# Side-chain swaps in a nanobody against Rhodococcus calpastatin

Target, calpastatin from an unclassified Rhodococcus: MEYDLQRFVDAQDPVWDTVRAELKTGRKSTHWMWFVFPQLAGLGRSVTAQHFGIADRVEAQMYLSHEVLGPRLRKAAAMVAKIADGTAADIFGYPDDLKLQSSMTLFAEVDPGIPVFGEVLQKYYDGKPDERTIDLLDD

Starting nanobody, numbered sequentially along the chain: QLQLVESGGGLVQAGGSLRLSCTASGSSLIMGWFRQGPGKEREFVAVIWIWVNIPYYVDSVKGRFTISRDNAKNTLYLQMNSLKSEDTAVYYCAALRNDSGDDFDYWGKGTRVTVSS

Structure prediction before any mutation:
Amino acid sequence: MEYDLQRFVDAQDPVWDTVRAELKTGRKSTHWMWFVFPQLAGLGRSVTAQHFGIADRVEAQMYLSHEVLGPRLRKAAAMVAKIADGTAADIFGYPDDLKLQSSMTLFAEVDPGIPVFGEVLQKYYDGKPDERTIDLLDD
Amino acid sequence: QLQLVESGGGLVQAGGSLRLSCTASGSSLIMGWFRQGPGKEREFVAVIWIWVNIPYYVDSVKGRFTISRDNAKNTLYLQMNSLKSEDTAVYYCAALRNDSGDDFDYWGKGTRVTVSS
């Protein structure tokens, strides 16, 4: 199995400042969810969902350990946790609000020692994980 | 709502080249090419994520096909080089105009490419 984490760096680099600006305002208005808050590939069927899907637990671990991607994910999640007002649906819209839950569930499961992912789940989802992600990880 | 019109298909000898065009009636977030060969399911060929200007290809066409676009004309291109008989298919242009989901929402009627040995 060969993983290509560079695909996330390449997609994020042109828009990273925009991502931070939108999270600071508390409203996602441009298109970056697929590669800023990635989820397991098994949750989607489209070319985009597969390309930016995390293949398995190993790739998720490598993502968190990556010198660029790990800090970016933690920063983005921390910014989400600090947004003062609005539900996940208000901030991200449908269906990106569901992608946030799936992504935070994935990374909380992969490294429970990083608290920010669970904090996002607690704030916006009453601590409820995405059960589809849990099921896929148990396989 | 969004209209996609393909052109440039035809008959070409193996090893030859062909350029497909797809003219869109408006802007979109993602555009791509799919193809359906005789007796086969429609398959992904190439996509471009327009807002980050990143192309992506199925392995079988990497190095031979190039996806590009002309923003002024709302036109997507597929340059197909070193064509093989297995590239014979109807080629469809596809687009996702807004963030409505994961699947392409708009499809052209297709243009036929036939690669003879």

All structures here were computed, so every effect on binding is a prediction, not a measurement.

## Contacts around target H31, W34 and T48

The first variant carried D99S. Binder D99 had formed a salt bridge with target K28, hydrogen-bonded to H31 and rested against H31 and W34, close to the like-charged D96. The modelled interface deteriorated sharply. No reliable pose emerged, suggesting that the aspartate's favorable contacts outweighed any repulsion.

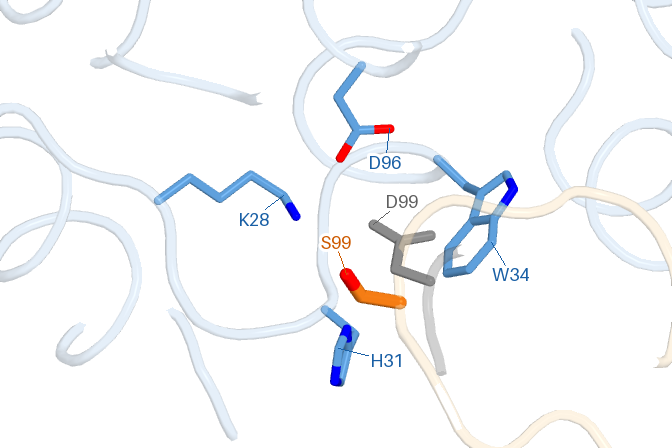
D99S is shown with target K28, H31, W34 and D96, with the old side chain gray, the new one orange and target residues blue. Throughout, dashed lines are the polar contacts of just the one model drawn; some don't hold up in repeat predictions, and the text doesn't count them.

W49Q, L96K and D102Y came together. Binder W49 had hydrogen-bonded to target T48 and packed against T48, H51 and F52; binder L96 had grazed target W34, and binder D102 had made a backbone hydrogen bond to target S46. A large deterioration followed. The nanobody could not be placed confidently, and no single swap could be blamed.

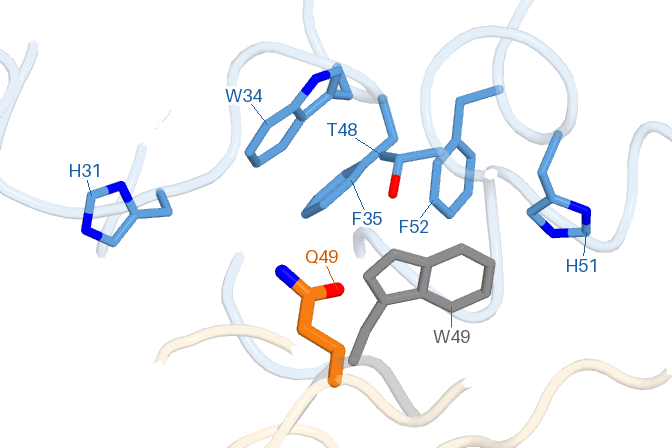
W49Q is overlaid on the earlier design's pose, with target residues including T48, H51 and F52.

Another variant combined L29F, V52G and D99S. Binder L29 had leaned on target H31, binder V52 had brushed target A11, V15 and F35, and the aspartate had engaged target K28, H31 and W34. The modelled interface deteriorated, though less than with D99S alone. An uncertain pose left that difference unexplained.

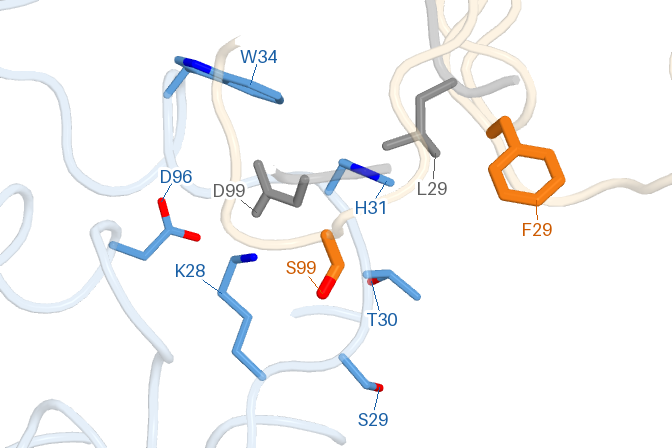
D99S and L29F appear with target K28, H31, W34 and D96.

L96Q replaced the binder leucine that lightly touched target W34. The modelled interface improved, and this variant became the baseline. The glutamine made no lasting target contact, so contacts did not explain the gain; a polar side chain may simply have suited this peripheral site.

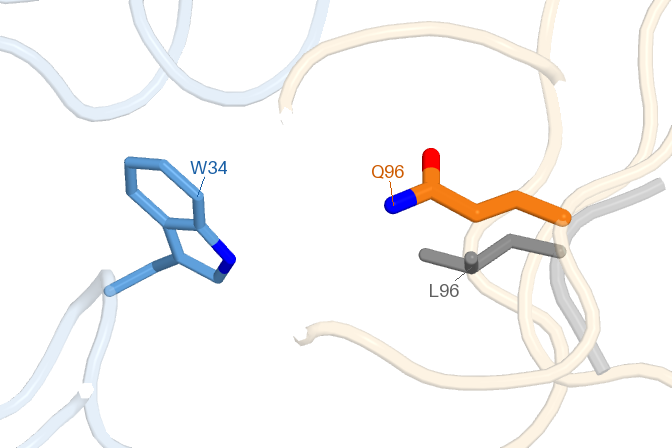
L96Q is shown with target W34.

## The target's S46 loop and A11–F35 patch

D102E lengthened the binder residue that made a backbone hydrogen bond to target S46. The modelled interface was essentially unchanged, and the swap was not kept. The bond persisted, as a main-chain interaction might, while binder W49 gained contact with target V47.

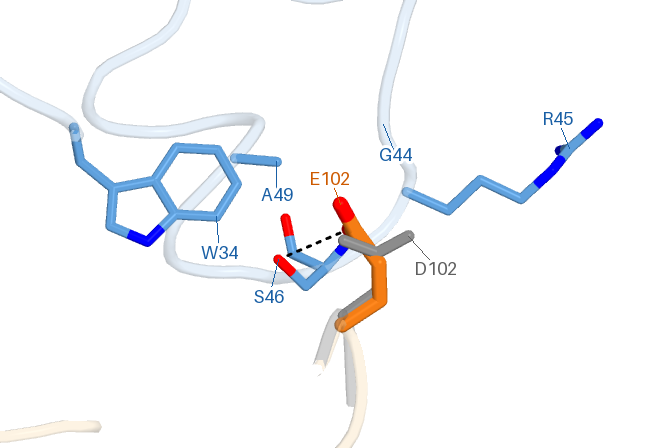
D102E is shown with target W34, G44, R45, S46 and A49.

D103Q neutralized a binder aspartate that only skimmed target S46. This time the modelled interface deteriorated. The glutamine had no steady partner, and binder D102 lost its bond to target S46, although binder W49 and D99 gained packing on target V47 and W34, respectively. The aspartate may have helped position its own loop.

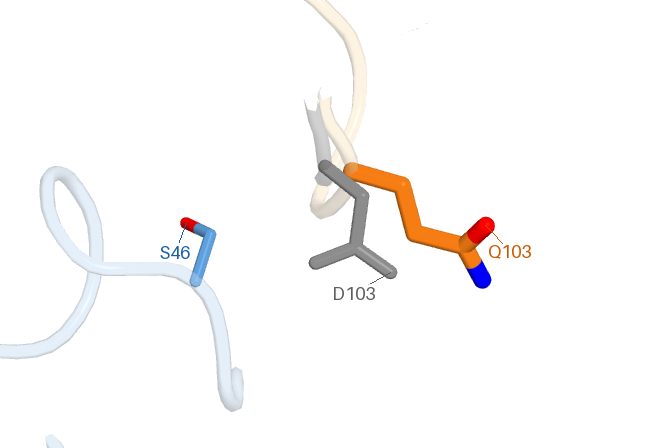
D103Q is shown with target S46.

V52I enlarged a binder valine in marginal contact with target A11, P14, V15 and F35. The modelled interface improved, and V52I joined L96Q in the baseline. Isoleucine settled against target A11, P14 and F35, its extra carbon probably filling space on this nonpolar patch. Binder D99 also no longer lay close to target D96.

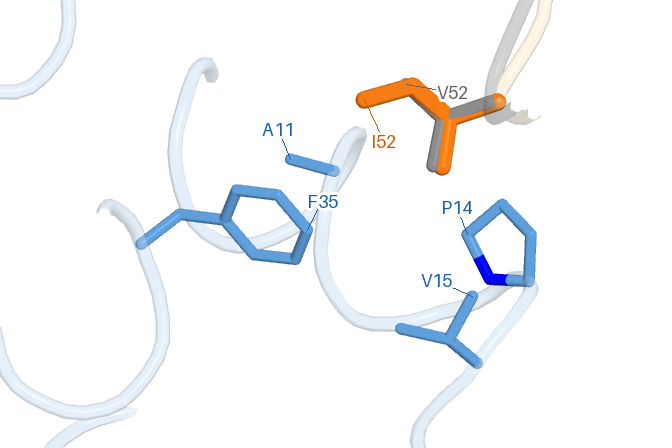
V52I appears with target A11, P14, V15 and F35.

D102E was retried on this baseline, where the aspartate still made its backbone bond to target S46. The modelled interface held level, so the baseline stood. Glutamate hydrogen-bonded to the backbone of target R45 and S46, apparently serving about as well as the shorter acid.

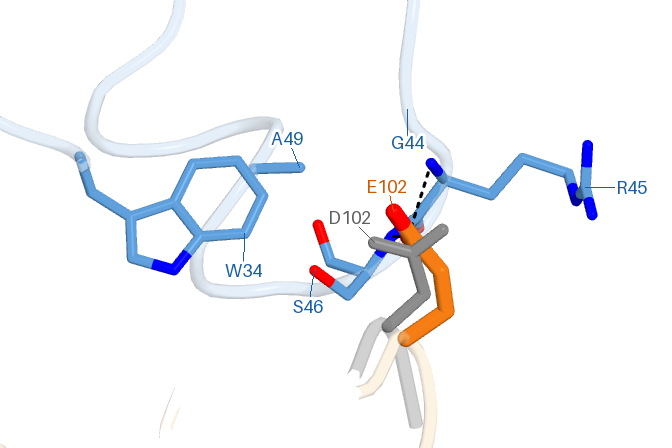
D102E appears with target residues including R45 and S46.

## The target's helices at H51 and D10–A11

Y56F removed the hydroxyl from a binder tyrosine lying against target H51. The modelled interface deteriorated. Phenylalanine kept that contact, so local packing offered no explanation, though binder D99 was again near the negative charge of target D96.

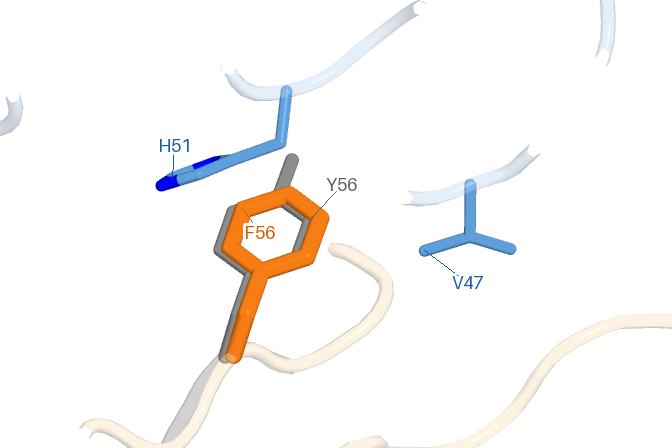
Y56F is shown with target V47 and H51.

I52L, S100L and G101L were made jointly. The isoleucine had packed against target A11, P14 and F35, the serine had met target P95, and the glycine had grazed target W34. The result was a poorer modelled interface. Binder L52 lost target P14, binder L100 retained target P95, and binder L101 found no steady partner. Leucine's branching may have fitted the patch less well, but its effect was not isolated.

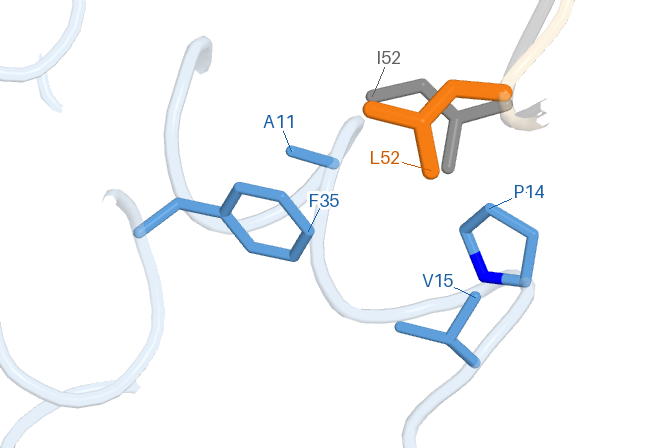
I52L is shown with target A11, P14, V15 and F35.

I54T altered the binder isoleucine resting on target D10 and A11. The modelled interface deteriorated markedly. Threonine held no stable contact, binder I52 lost target P14, and binder D99 neared target D96. New packing of binder W49 and Y56 on target V47 did not compensate. The smaller, more polar residue probably could not hold this edge against the helix.

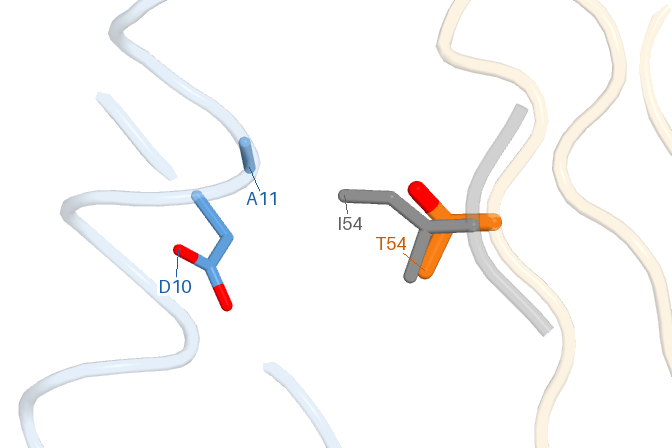
I54T appears with target D10 and A11.

## The target's H31–F35 loop

One variant grouped I30H, W51F and D99L. Binder I30 had just reached target T48. Binder W51 had hydrogen-bonded to the backbone of target H31 and packed against H31 and F35. Binder D99 had touched and hydrogen-bonded to target H31, with a backbone bond to target W34. Deterioration was severe, leaving no dependable pose. Neither phenylalanine nor leucine can form side-chain hydrogen bonds, which may have mattered, but the swaps could not be separated.

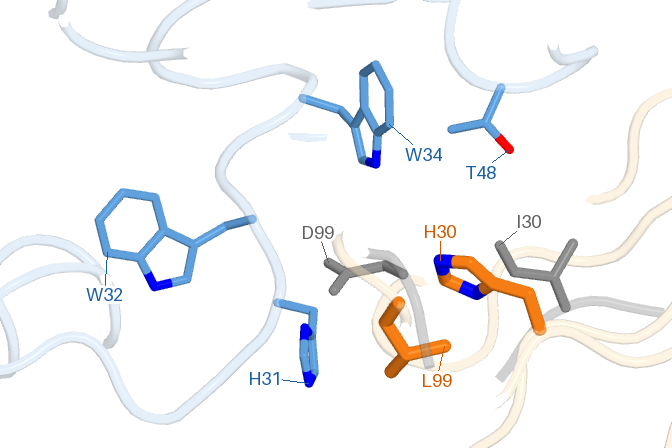
D99L and I30H are shown with target H31, W32, W34 and T48.

D99H alone replaced the aspartate that bonded to target H31 and W34. The modelled interface deteriorated. Histidine preserved the packing and hydrogen bond at target H31 but not the backbone bond to W34, on which binder W51 now packed. The site seemed to prefer aspartate's charge or compact shape.

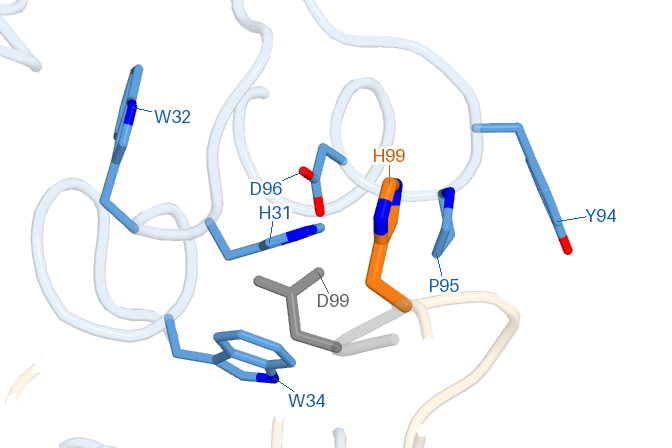
D99H appears with target residues including H31, W34 and D96.

I54N, D99F and D102N changed binder residues that had respectively contacted target D10 and A11, H31 and W34, and S46. The modelled interface deteriorated greatly. Both asparagines only brushed their partners, and phenylalanine lay against target H31 and W34 without hydrogen bonds. Binder W51 gained target W34, while binder I52 lost target P14. The resemblance to I54T suggested that polarity at binder position 54 contributed.

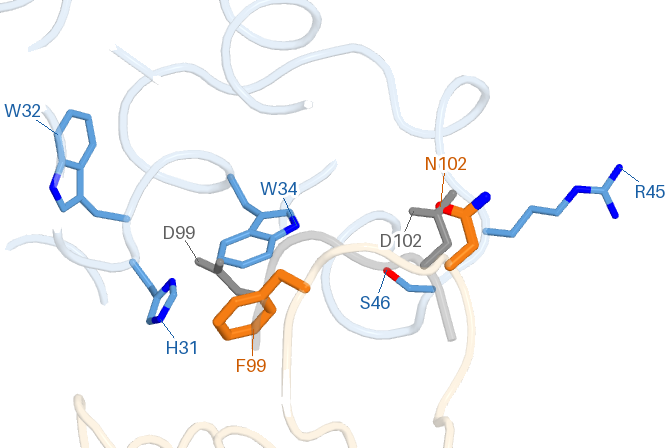
D99F and D102N are shown with target H31, W32, W34, R45 and S46.

## The target's V47–F52 helix

W49T shrank the binder tryptophan that hydrogen-bonded to target T48 and covered T48, H51 and F52. The modelled interface deteriorated steeply, and no trustworthy pose remained. Threonine probably offered too little nonpolar surface for this helix face.

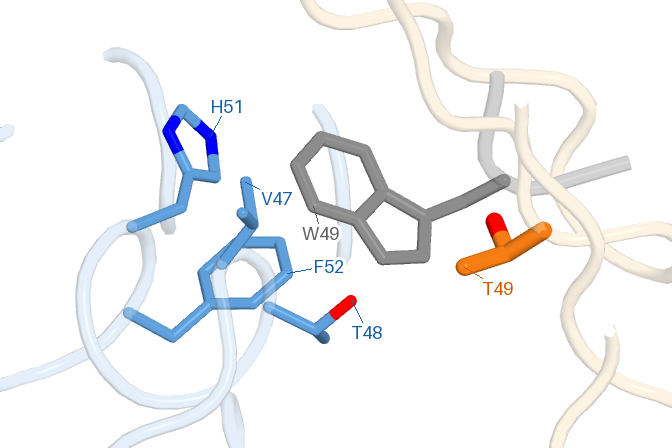
W49T appears with target V47, T48, H51 and F52.

W49L, Y56F and D102E were combined. The tryptophan had engaged target T48, H51 and F52, the tyrosine target H51, and the aspartate target S46. The modelled interface improved, and all three swaps entered the baseline. Binder L49 packed only on target F52, while binder F56 spread across target V47, T48 and H51, and binder E102 kept the backbone bond to target S46. Binder F34 replaced binder V47 against target V47, and binder W51 and D99 gained packing on target W34.

Because Y56F alone had been harmful and D102E neutral, the smaller leucine may have made room for the phenylalanine to cover the helix. W49L was never tested alone, so this remained an inference.

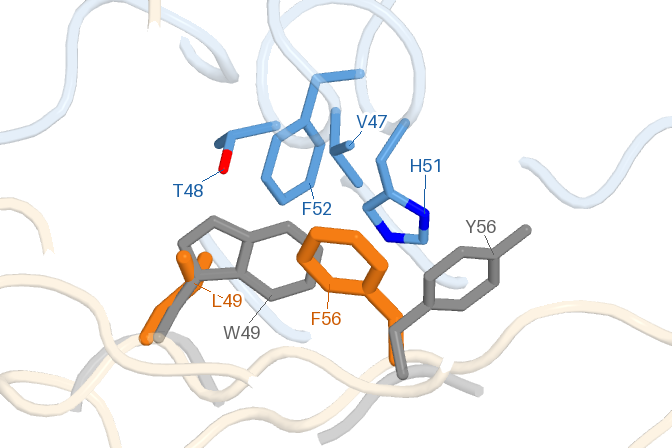
W49L and Y56F are shown with target V47, T48, H51 and F52.

## The whole interface

The best design carried W49L, V52I, Y56F, L96Q and D102E. Its interface was confidently modelled and greatly improved over the start.

Final sequence: QLQLVESGGGLVQAGGSLRLSCTASGSSLIMGWFRQGPGKEREFVAVILIWINIPFYVDSVKGRFTISRDNAKNTLYLQMNSLKSEDTAVYYCAAQRNDSGEDFDYWGKGTRVTVSS

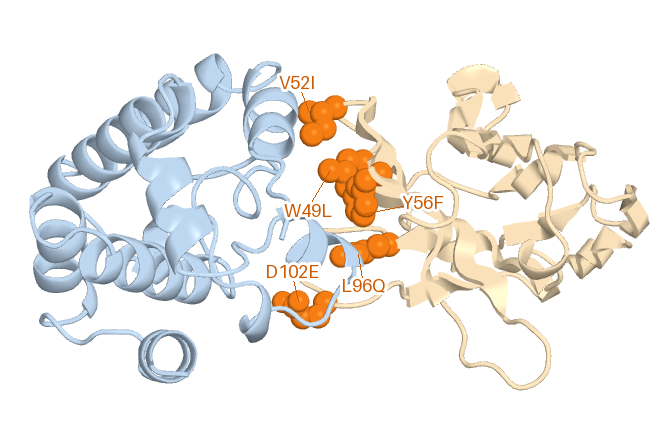
The final complex is shown with the target pale blue, the binder pale orange and the changed side chains as orange spheres.

The predictions favored nonpolar packing in two regions: binder I52 and I54 against target D10, A11, P14 and F35, and binder L49 paired with F56 along the target's V47–F52 helix. At target H31 and W34, they favored keeping binder D99, which also formed a salt bridge with target K28. Binder L29, I30 and W51 shared that region, although none was varied alone. Either acid at binder position 102 maintained the bond to target S46, and glutamine was preferred to leucine at binder position 96.

On the binder, the predictions argued against replacing D99 or D103, making Y56F on its own, or placing smaller, polar side chains at positions 49 and 54.